The surface covered by this binder was a largely helical patch on an IrrE N-terminal-like domain-containing protein, where nonpolar and aromatic side chains lay among polar and charged ones. The binder was a helical miniprotein of 70 residues. All structures and effects on binding described here were computed, and none was measured.

Target sequence: MITQEFIIDRRYWKVYVYYDVTSKNATEIVTKLHEIGLPRSYIASAYATLNSNKLNQGLTQTNNRYKTSVIVFTKTSNASQFINSFVHEIGHLSNHIAVTYNLDLNGEEVQYIAGDIAQQMFKRCHTLMCDYCREY

Starting binder: SLNENQKDMGRQMKALAKKARAGELTPRETHTFYAIAIVFASSEDDRPLTLEEAIAIYDYYSAKYGIENL

The predicted pose of the binder on its target:
């Protein structure tokens, strides 16, 4: 499992990211979900996904009151599957932030927030985007 | 019947329950203890658990799954 945390510069938002997750990582992740104040039903639902041990899964859980999110990527079959999940979960987080700040979901600012998230994540996850690099 | 990862969670919860009764949980260990209780008990009730409730959940699922023997 690879981990990352950062703050989004455009809007203050704390993000925790977990990459290459399998079911053995579930305890650490549900601990973080409880730590950031998520409801019991959200934590139980996240655990069901993590315990399935399915490849190519992603989840994004947000506490908008605390402006804090957890993103999880389970182990992926290849780089293109990771990139698919990467874009999908970034879309969720950008929308969660946009709703919290009452931004126009059809506007440009939501797109710039998504780009900022992607830039920060790339610093840690770039090897997952290349099938050759994933071997190492 | 528990899978291997749920058995590992049970072993962690056993150790944490001992610390909980002794008043020795760290803040992070407290979050882990509550998180494991939540995943074992699975509920539509979003009210935060009390320490007493988390211990009761452990005692119930320990008896049900034989976690004391892990």
């Amino acid at each position: 499992m690879i981990t990352q945390e950062f703050i989004i510069d455009r809007r203050y938002w704390k993000v925790y990211v977990y990459y290459d997750v399998t079911s053995k990582n579930a305890t650490e992740i549900v601990t973080k979900l409880h730590e950031i104040g998520l409801p019991r039903s959200y934590i139980a639902s996240a655990y069901a996904t993590l315990n399935s041990n399915k490849l190519n899964q992603g989840l994004t859980q947000t506490n908008n009151r605390y402006k804090t999110s957890v993103i999880v990527f389970t182990k992926t079959s290849n780089a293109s599957q990771f990139i698919n999940s990467f874009v999908h979960e970034i879309g969720h987080l950008s929308n969660h932030i946009a709703v919290t700040y009452n931004l126009d979901l059809n506007g440009e600012e939501v797109q710039y927030i998504a780009g900022d998230i992607a830039q920060q994540m790339f610093k840690r996850c770039h090897t997952l985007m290349c099938d050759y690099c994933r071997e190492y | 019947s528990l899978n291997e990862n749920q058995k590992d969670m049970g072993r962690q919860m056993k150790a944490l329950a001992k610390k909980a009764r002794a008043g020795e949980l760290t803040p992070r260990e407290t979050h882990t203890f509550y998180a494991i209780a939540i995943v074992f008990a699975s509920s539509e009730d979003d009210r935060p658990l009390t320490l007493e409730e988390a211990i009761a959940i452990y005692d119930y699922y320990s008896a049900k799954y034989g976690i004391e023997n892990l």

In the starting model, the binder's first helix lay against target Ser23, Thr27 and Tyr47. Its second helix crossed target Val30, Thr31, His34 and Ile43, and the loop after it met target Pro39, Arg40 and Ser41. Each mutant was made by editing the current lead, the best binder up to that point, and was compared with it.

His31Arg, in the second helix, made predicted binding far weaker. The histidine had formed a hydrogen bond with target His34 and rested against target Glu35, whereas the mutant could not be placed reliably on the target. Arginine might seem a natural partner for glutamate, but its longer side chain may not have fitted where the compact ring did.

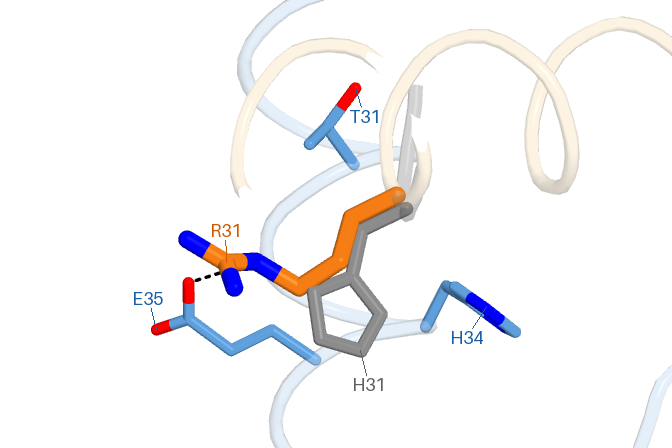
The binder's His31Arg edit is shown near target Thr31, His34 and Glu35, with the old side chain in gray, the new one in orange and target residues in blue. Only one of the repeated predictions is pictured each time, with dashes for its possible hydrogen bonds; a bond that most other predictions lack is treated as absent in the text.

The mutant combining Gln6Glu and Ala35Asp scored far below the current lead. Binder Gln6, in the first helix, had only grazed target Tyr47 and Asn51, while binder Ala35, in the second, had sat against target Val30. No dependable binding arrangement emerged afterward. Pressing a charge against valine was a plausible cause, although the two edits were not separated.

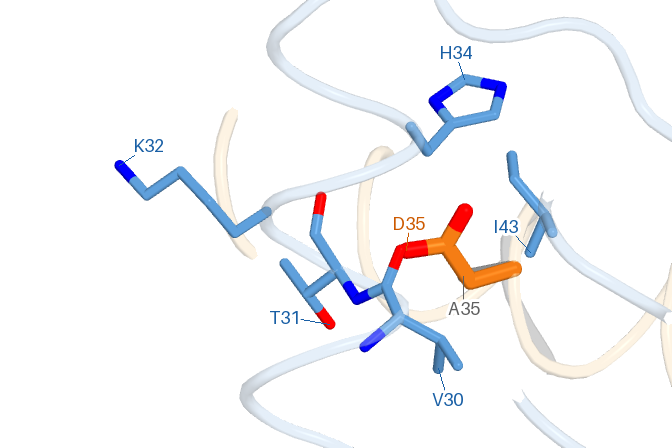
Ala35Asp is overlaid on the earlier design's pose, with target Val30, Thr31, Lys32, His34 and Ile43.

With Tyr34Leu and Ala56Glu, predicted affinity rose. Leucine in the second helix leaned on target His34, as tyrosine had, so this contact did not require an aromatic ring. Binder position 56, in the third helix, had no lasting contact with the target in either form. The contacts did not explain the gain, and both edits were carried forward in the new lead.

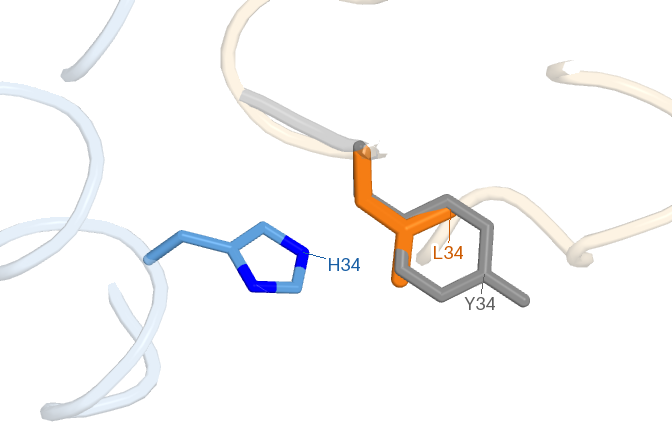
The binder's Tyr34Leu edit is shown beside target His34.

Met9Ser together with Arg28Asn was predicted to diminish binding greatly. In the first helix, methionine had nestled against target Thr27 and Tyr47, and serine hydrogen-bonded to them instead. In the second, arginine had lain against target Thr31 and formed a salt bridge with target Glu35, both of which asparagine merely brushed. Binder Asn3 also lost its hydrogen bond to target Asn51. The new hydrogen bonds apparently could not repay these combined losses.

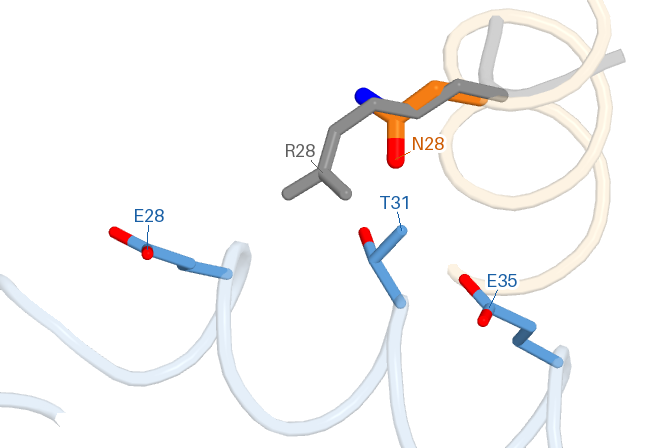
Arg28Asn appears with target Glu28, Thr31 and Glu35.

Predicted binding was weaker with Gln12Glu and Ile38Ala. Binder position 12, in the first helix, stayed in marginal contact with target Thr27. The isoleucine in the second helix had reached both Arg40 and Ile43 of the target, but alanine reached only Arg40. Losing that nonpolar contact probably mattered, even though binder Ala35 now met target His34.

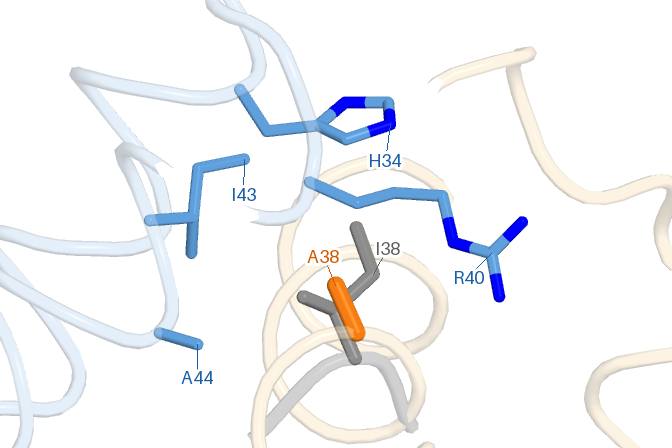
Ile38Ala is shown among target His34, Arg40, Ile43 and Ala44.

The pair Asn5Asp and Ser42Gly scored above the current lead. Aspartate in the first helix kept the hydrogen bond to target Ser23 and added contact with target Lys24, whose positive charge may have suited it. Binder position 42 made no persistent contact, but glycine may have let its loop settle differently. Binder Val39 gained contact with target Val30, and binder Ser43 with target Ser41, while binder Arg28 lost both its salt bridge and its closeness to target Lys32. Neither edit could be credited alone, and both were kept.

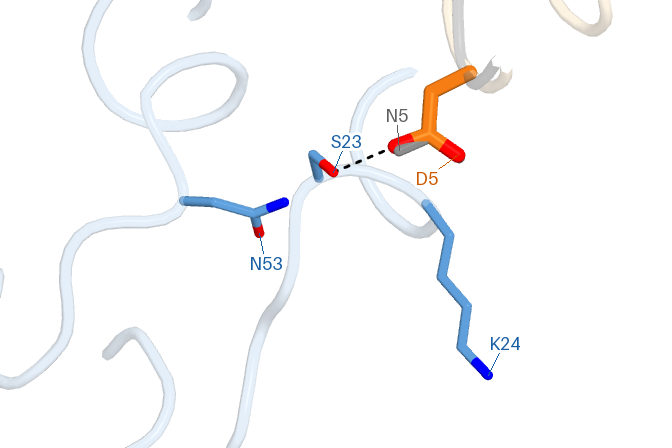
Asn5Asp is drawn with target Ser23, Lys24 and Asn53.

When Val39Pro was combined with Arg47Asn, predicted affinity fell sharply. Proline in the second helix kept valine's contact with target Tyr47 but lost target Val30. The loop asparagine retained a backbone hydrogen bond to target Arg40 and removed a positive charge beside it. Farther away, binder Asn3 and Asp5 lost their hydrogen bonds to the target. Proline lacks the amide hydrogen that helices rely on, so it may have distorted the helix and shifted the binder.

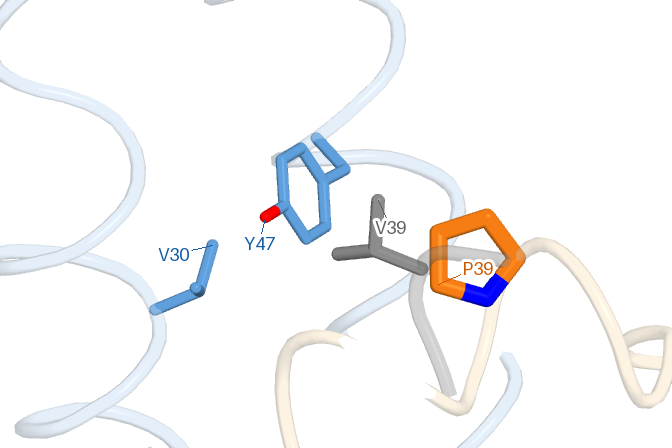
Val39Pro is shown next to target Val30 and Tyr47.

Arg28Met left predicted binding essentially unchanged. In the current lead this arginine only skimmed target Thr31, and methionine made similarly faint contact with target Thr31 and Glu35. There seemed to be little to lose here, and the edit was not retained.

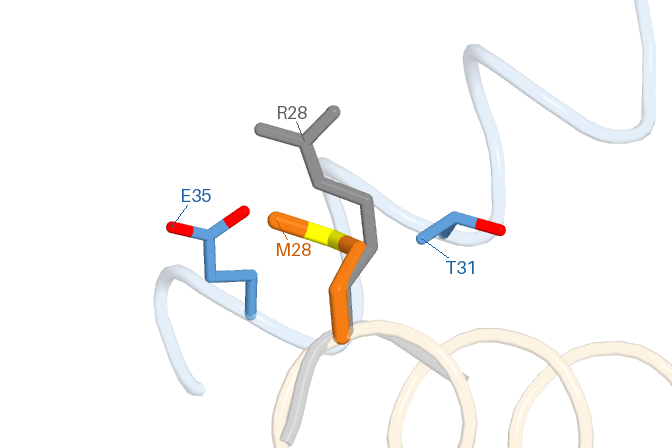
Arg28Met appears alongside target Thr31 and Glu35.

The loop edit Asp45Tyr was predicted to diminish binding severely. Aspartate had held target Arg40 through a salt bridge and a backbone hydrogen bond, while tyrosine hardly reached it. Binder Ser43 also lost contact with target Ser41. Because this edit came alone, it pointed to the value of a small, negatively charged partner for that arginine.

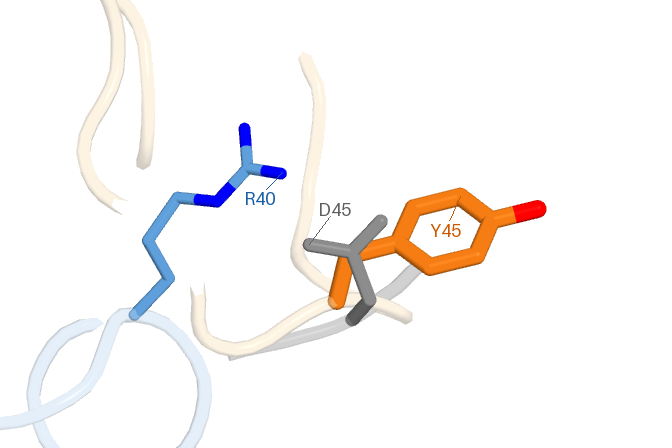
Asp45Tyr is drawn with target Arg40.

A mutant carrying Pro27Glu and Arg47Asp scored about level with the current lead, which stayed in place. Binder position 27, in the second helix, engaged the target neither before nor after. In the loop, aspartate removed a like charge near target Arg40, but it lost the backbone hydrogen bond and formed no salt bridge. These effects may have cancelled, or each may have been small.

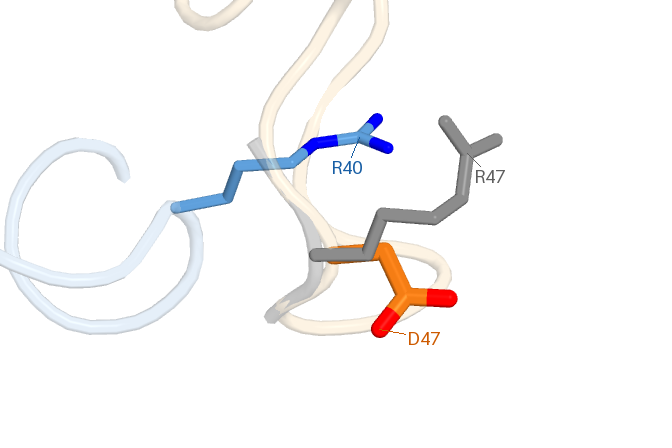
Arg47Asp is shown with target Arg40.

His31Asn with Leu34Asn gave much weaker predicted binding. At binder position 31, asparagine preserved the hydrogen bond to target His34 and the contact with target Glu35. At binder position 34, it still lay against target His34. The contacts therefore did not account for the drop, though two small polar side chains may have covered this patch less effectively.

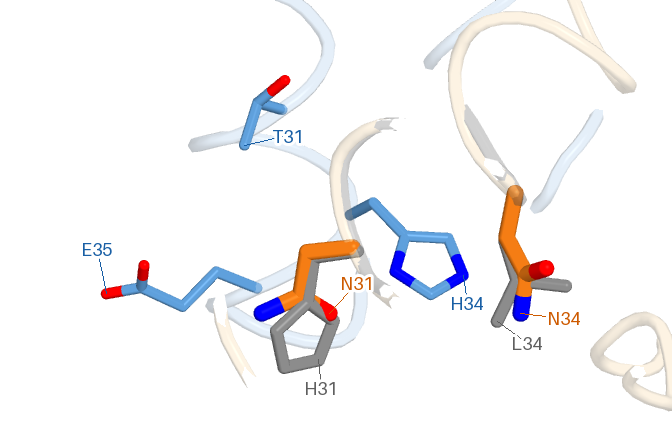
His31Asn and Leu34Asn appear with target Thr31, His34 and Glu35.

Predicted affinity fell steeply with Ile38Pro and Leu49Lys. The helical isoleucine and the loop leucine had both pressed against target Arg40, with the isoleucine also covering target Ile43. The mutant's position on the target was uncertain. A proline within the helix and a positive charge near arginine were both plausible liabilities.

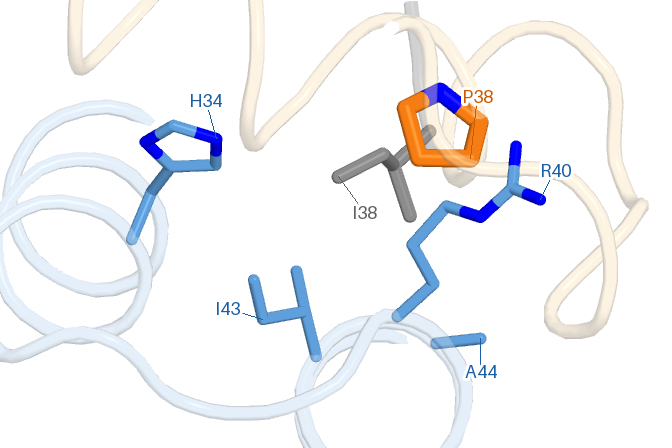
Ile38Pro is overlaid on the earlier design's pose, with target His34, Arg40, Ile43 and Ala44.

Thr32Phe and Ile36Phe, both in the second helix, together scored far below the current lead. Threonine had fitted against target Thr31 and hydrogen-bonded to it, while isoleucine had lightly touched target Thr27. The mutant yielded no trustworthy complex. Phenylalanine could not supply threonine's hydroxyl, and the two rings may have been too bulky for the space.

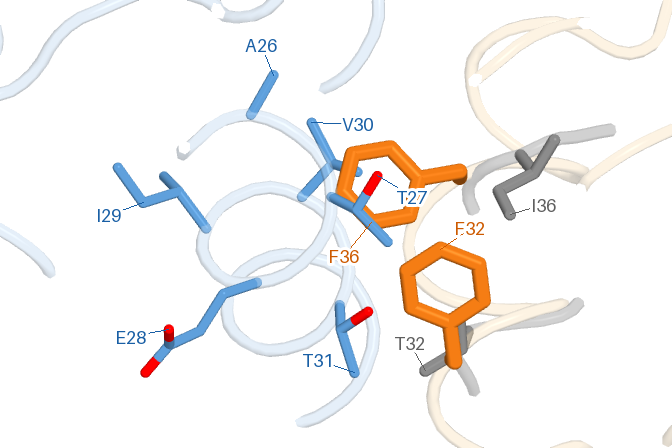
Thr32Phe and Ile36Phe are overlaid on the earlier design's pose, with target Ala26, Thr27, Glu28, Ile29, Val30 and Thr31.

With Ser62Ala, predicted affinity held steady. Neither side chain at this third-helix position had a stable contact with the target. Binder Arg28 regained its salt bridge to target Glu35 but also approached the positive target Lys32, with no evident net benefit. The edit was not carried forward.

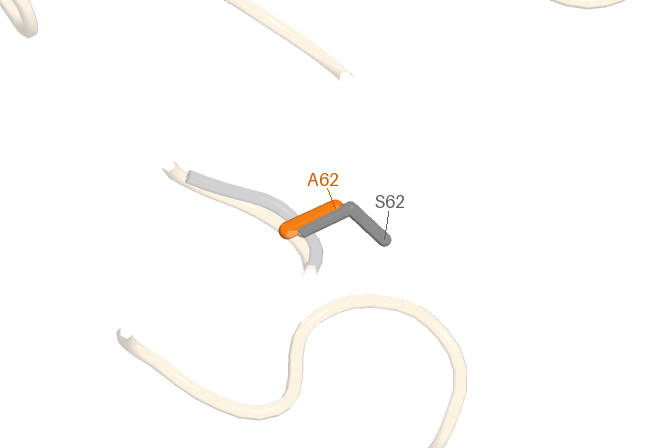
Ser62Ala is shown with no target residue close enough to be drawn.

Met13Trp, in the first helix, was predicted to boost binding. Neither methionine nor tryptophan made sustained contact with the target, but binder Met9, a helical turn away, gained contact with target Ala26. The larger ring may have helped position that methionine, although the contacts offered no direct explanation. This mutant became the current lead.

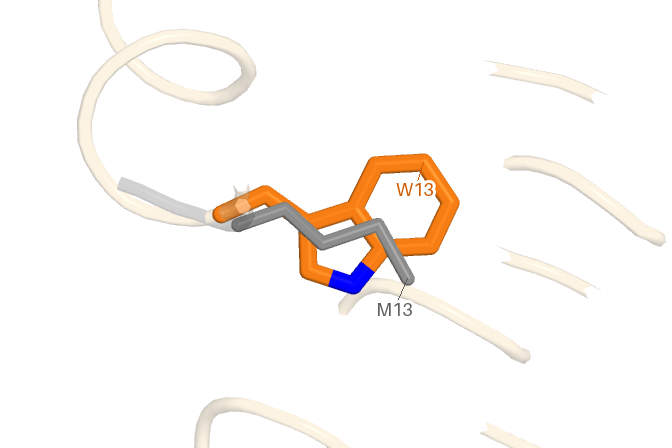
Met13Trp is shown without target residues, since none lay close enough.

Met9Lys paired with Leu49Ala made predicted binding far weaker. Lysine exchanged methionine's fit against target Ala26, Thr27 and Tyr47 for hydrogen bonds to target Asn51 and the backbone of target Ser23. Alanine kept only a trace of leucine's contact with target Arg40, and binder Asn3 and Asp5 lost their hydrogen bonds to the target. Lost nonpolar contact at either edited position could have been responsible.

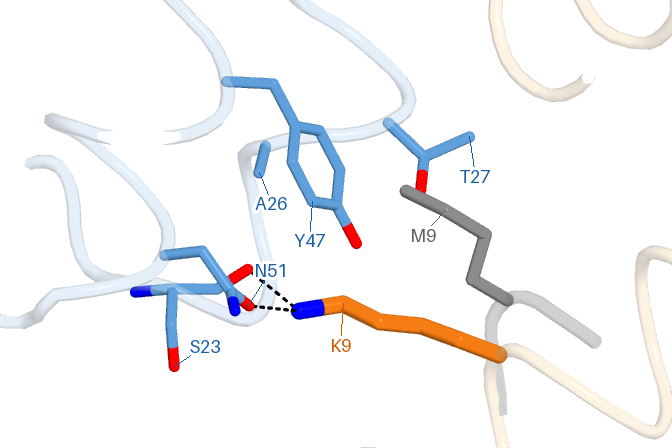
Met9Lys is drawn with target Ser23, Ala26, Thr27, Tyr47 and Asn51.

The best design overall carried Asn5Asp, Met13Trp, Tyr34Leu, Ser42Gly and Ala56Glu. It scored far above the starting binder, and its interface was predicted with confidence.

Final binder: SLNEDQKDMGRQWKALAKKARAGELTPRETHTFLAIAIVFAGSEDDRPLTLEEAIEIYDYYSAKYGIENL

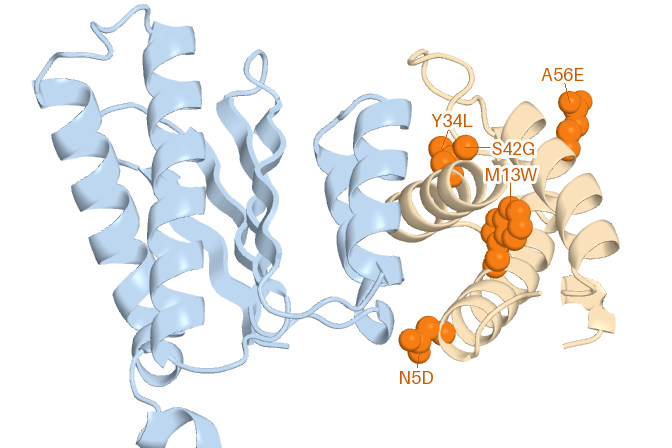
The whole final complex is shown with the target in pale blue, the binder in pale orange and the side chains that differ from the start as orange spheres.

Taken together, the predictions favored nonpolar side chains across the target's helices: binder Met9 against target Ala26, Thr27 and Tyr47, binder Ala35 and Val39 against target Val30, and binder Ile38 against target Ile43. Beside these, they favored binder His31 and Leu34 at target His34, and the small hydrogen-bonding binder Thr32 at target Thr31. Target Arg40 was best served by the acidic binder Asp45, with binder Ile38 and Leu49 alongside. Binder Asp5 near target Lys24, Gly42 in the binder's loop and Trp13 in its first helix accompanied gains. Single edits supported the preferences at binder positions 13, 31 and 45, while the others rested on pairs. The predictions disfavored mutants that put proline or bulky rings into the second helix, lengthened binder His31 to arginine, removed the salt bridge to target Arg40, or replaced nonpolar contacts with alanine, polar or charged side chains, even when new hydrogen bonds formed.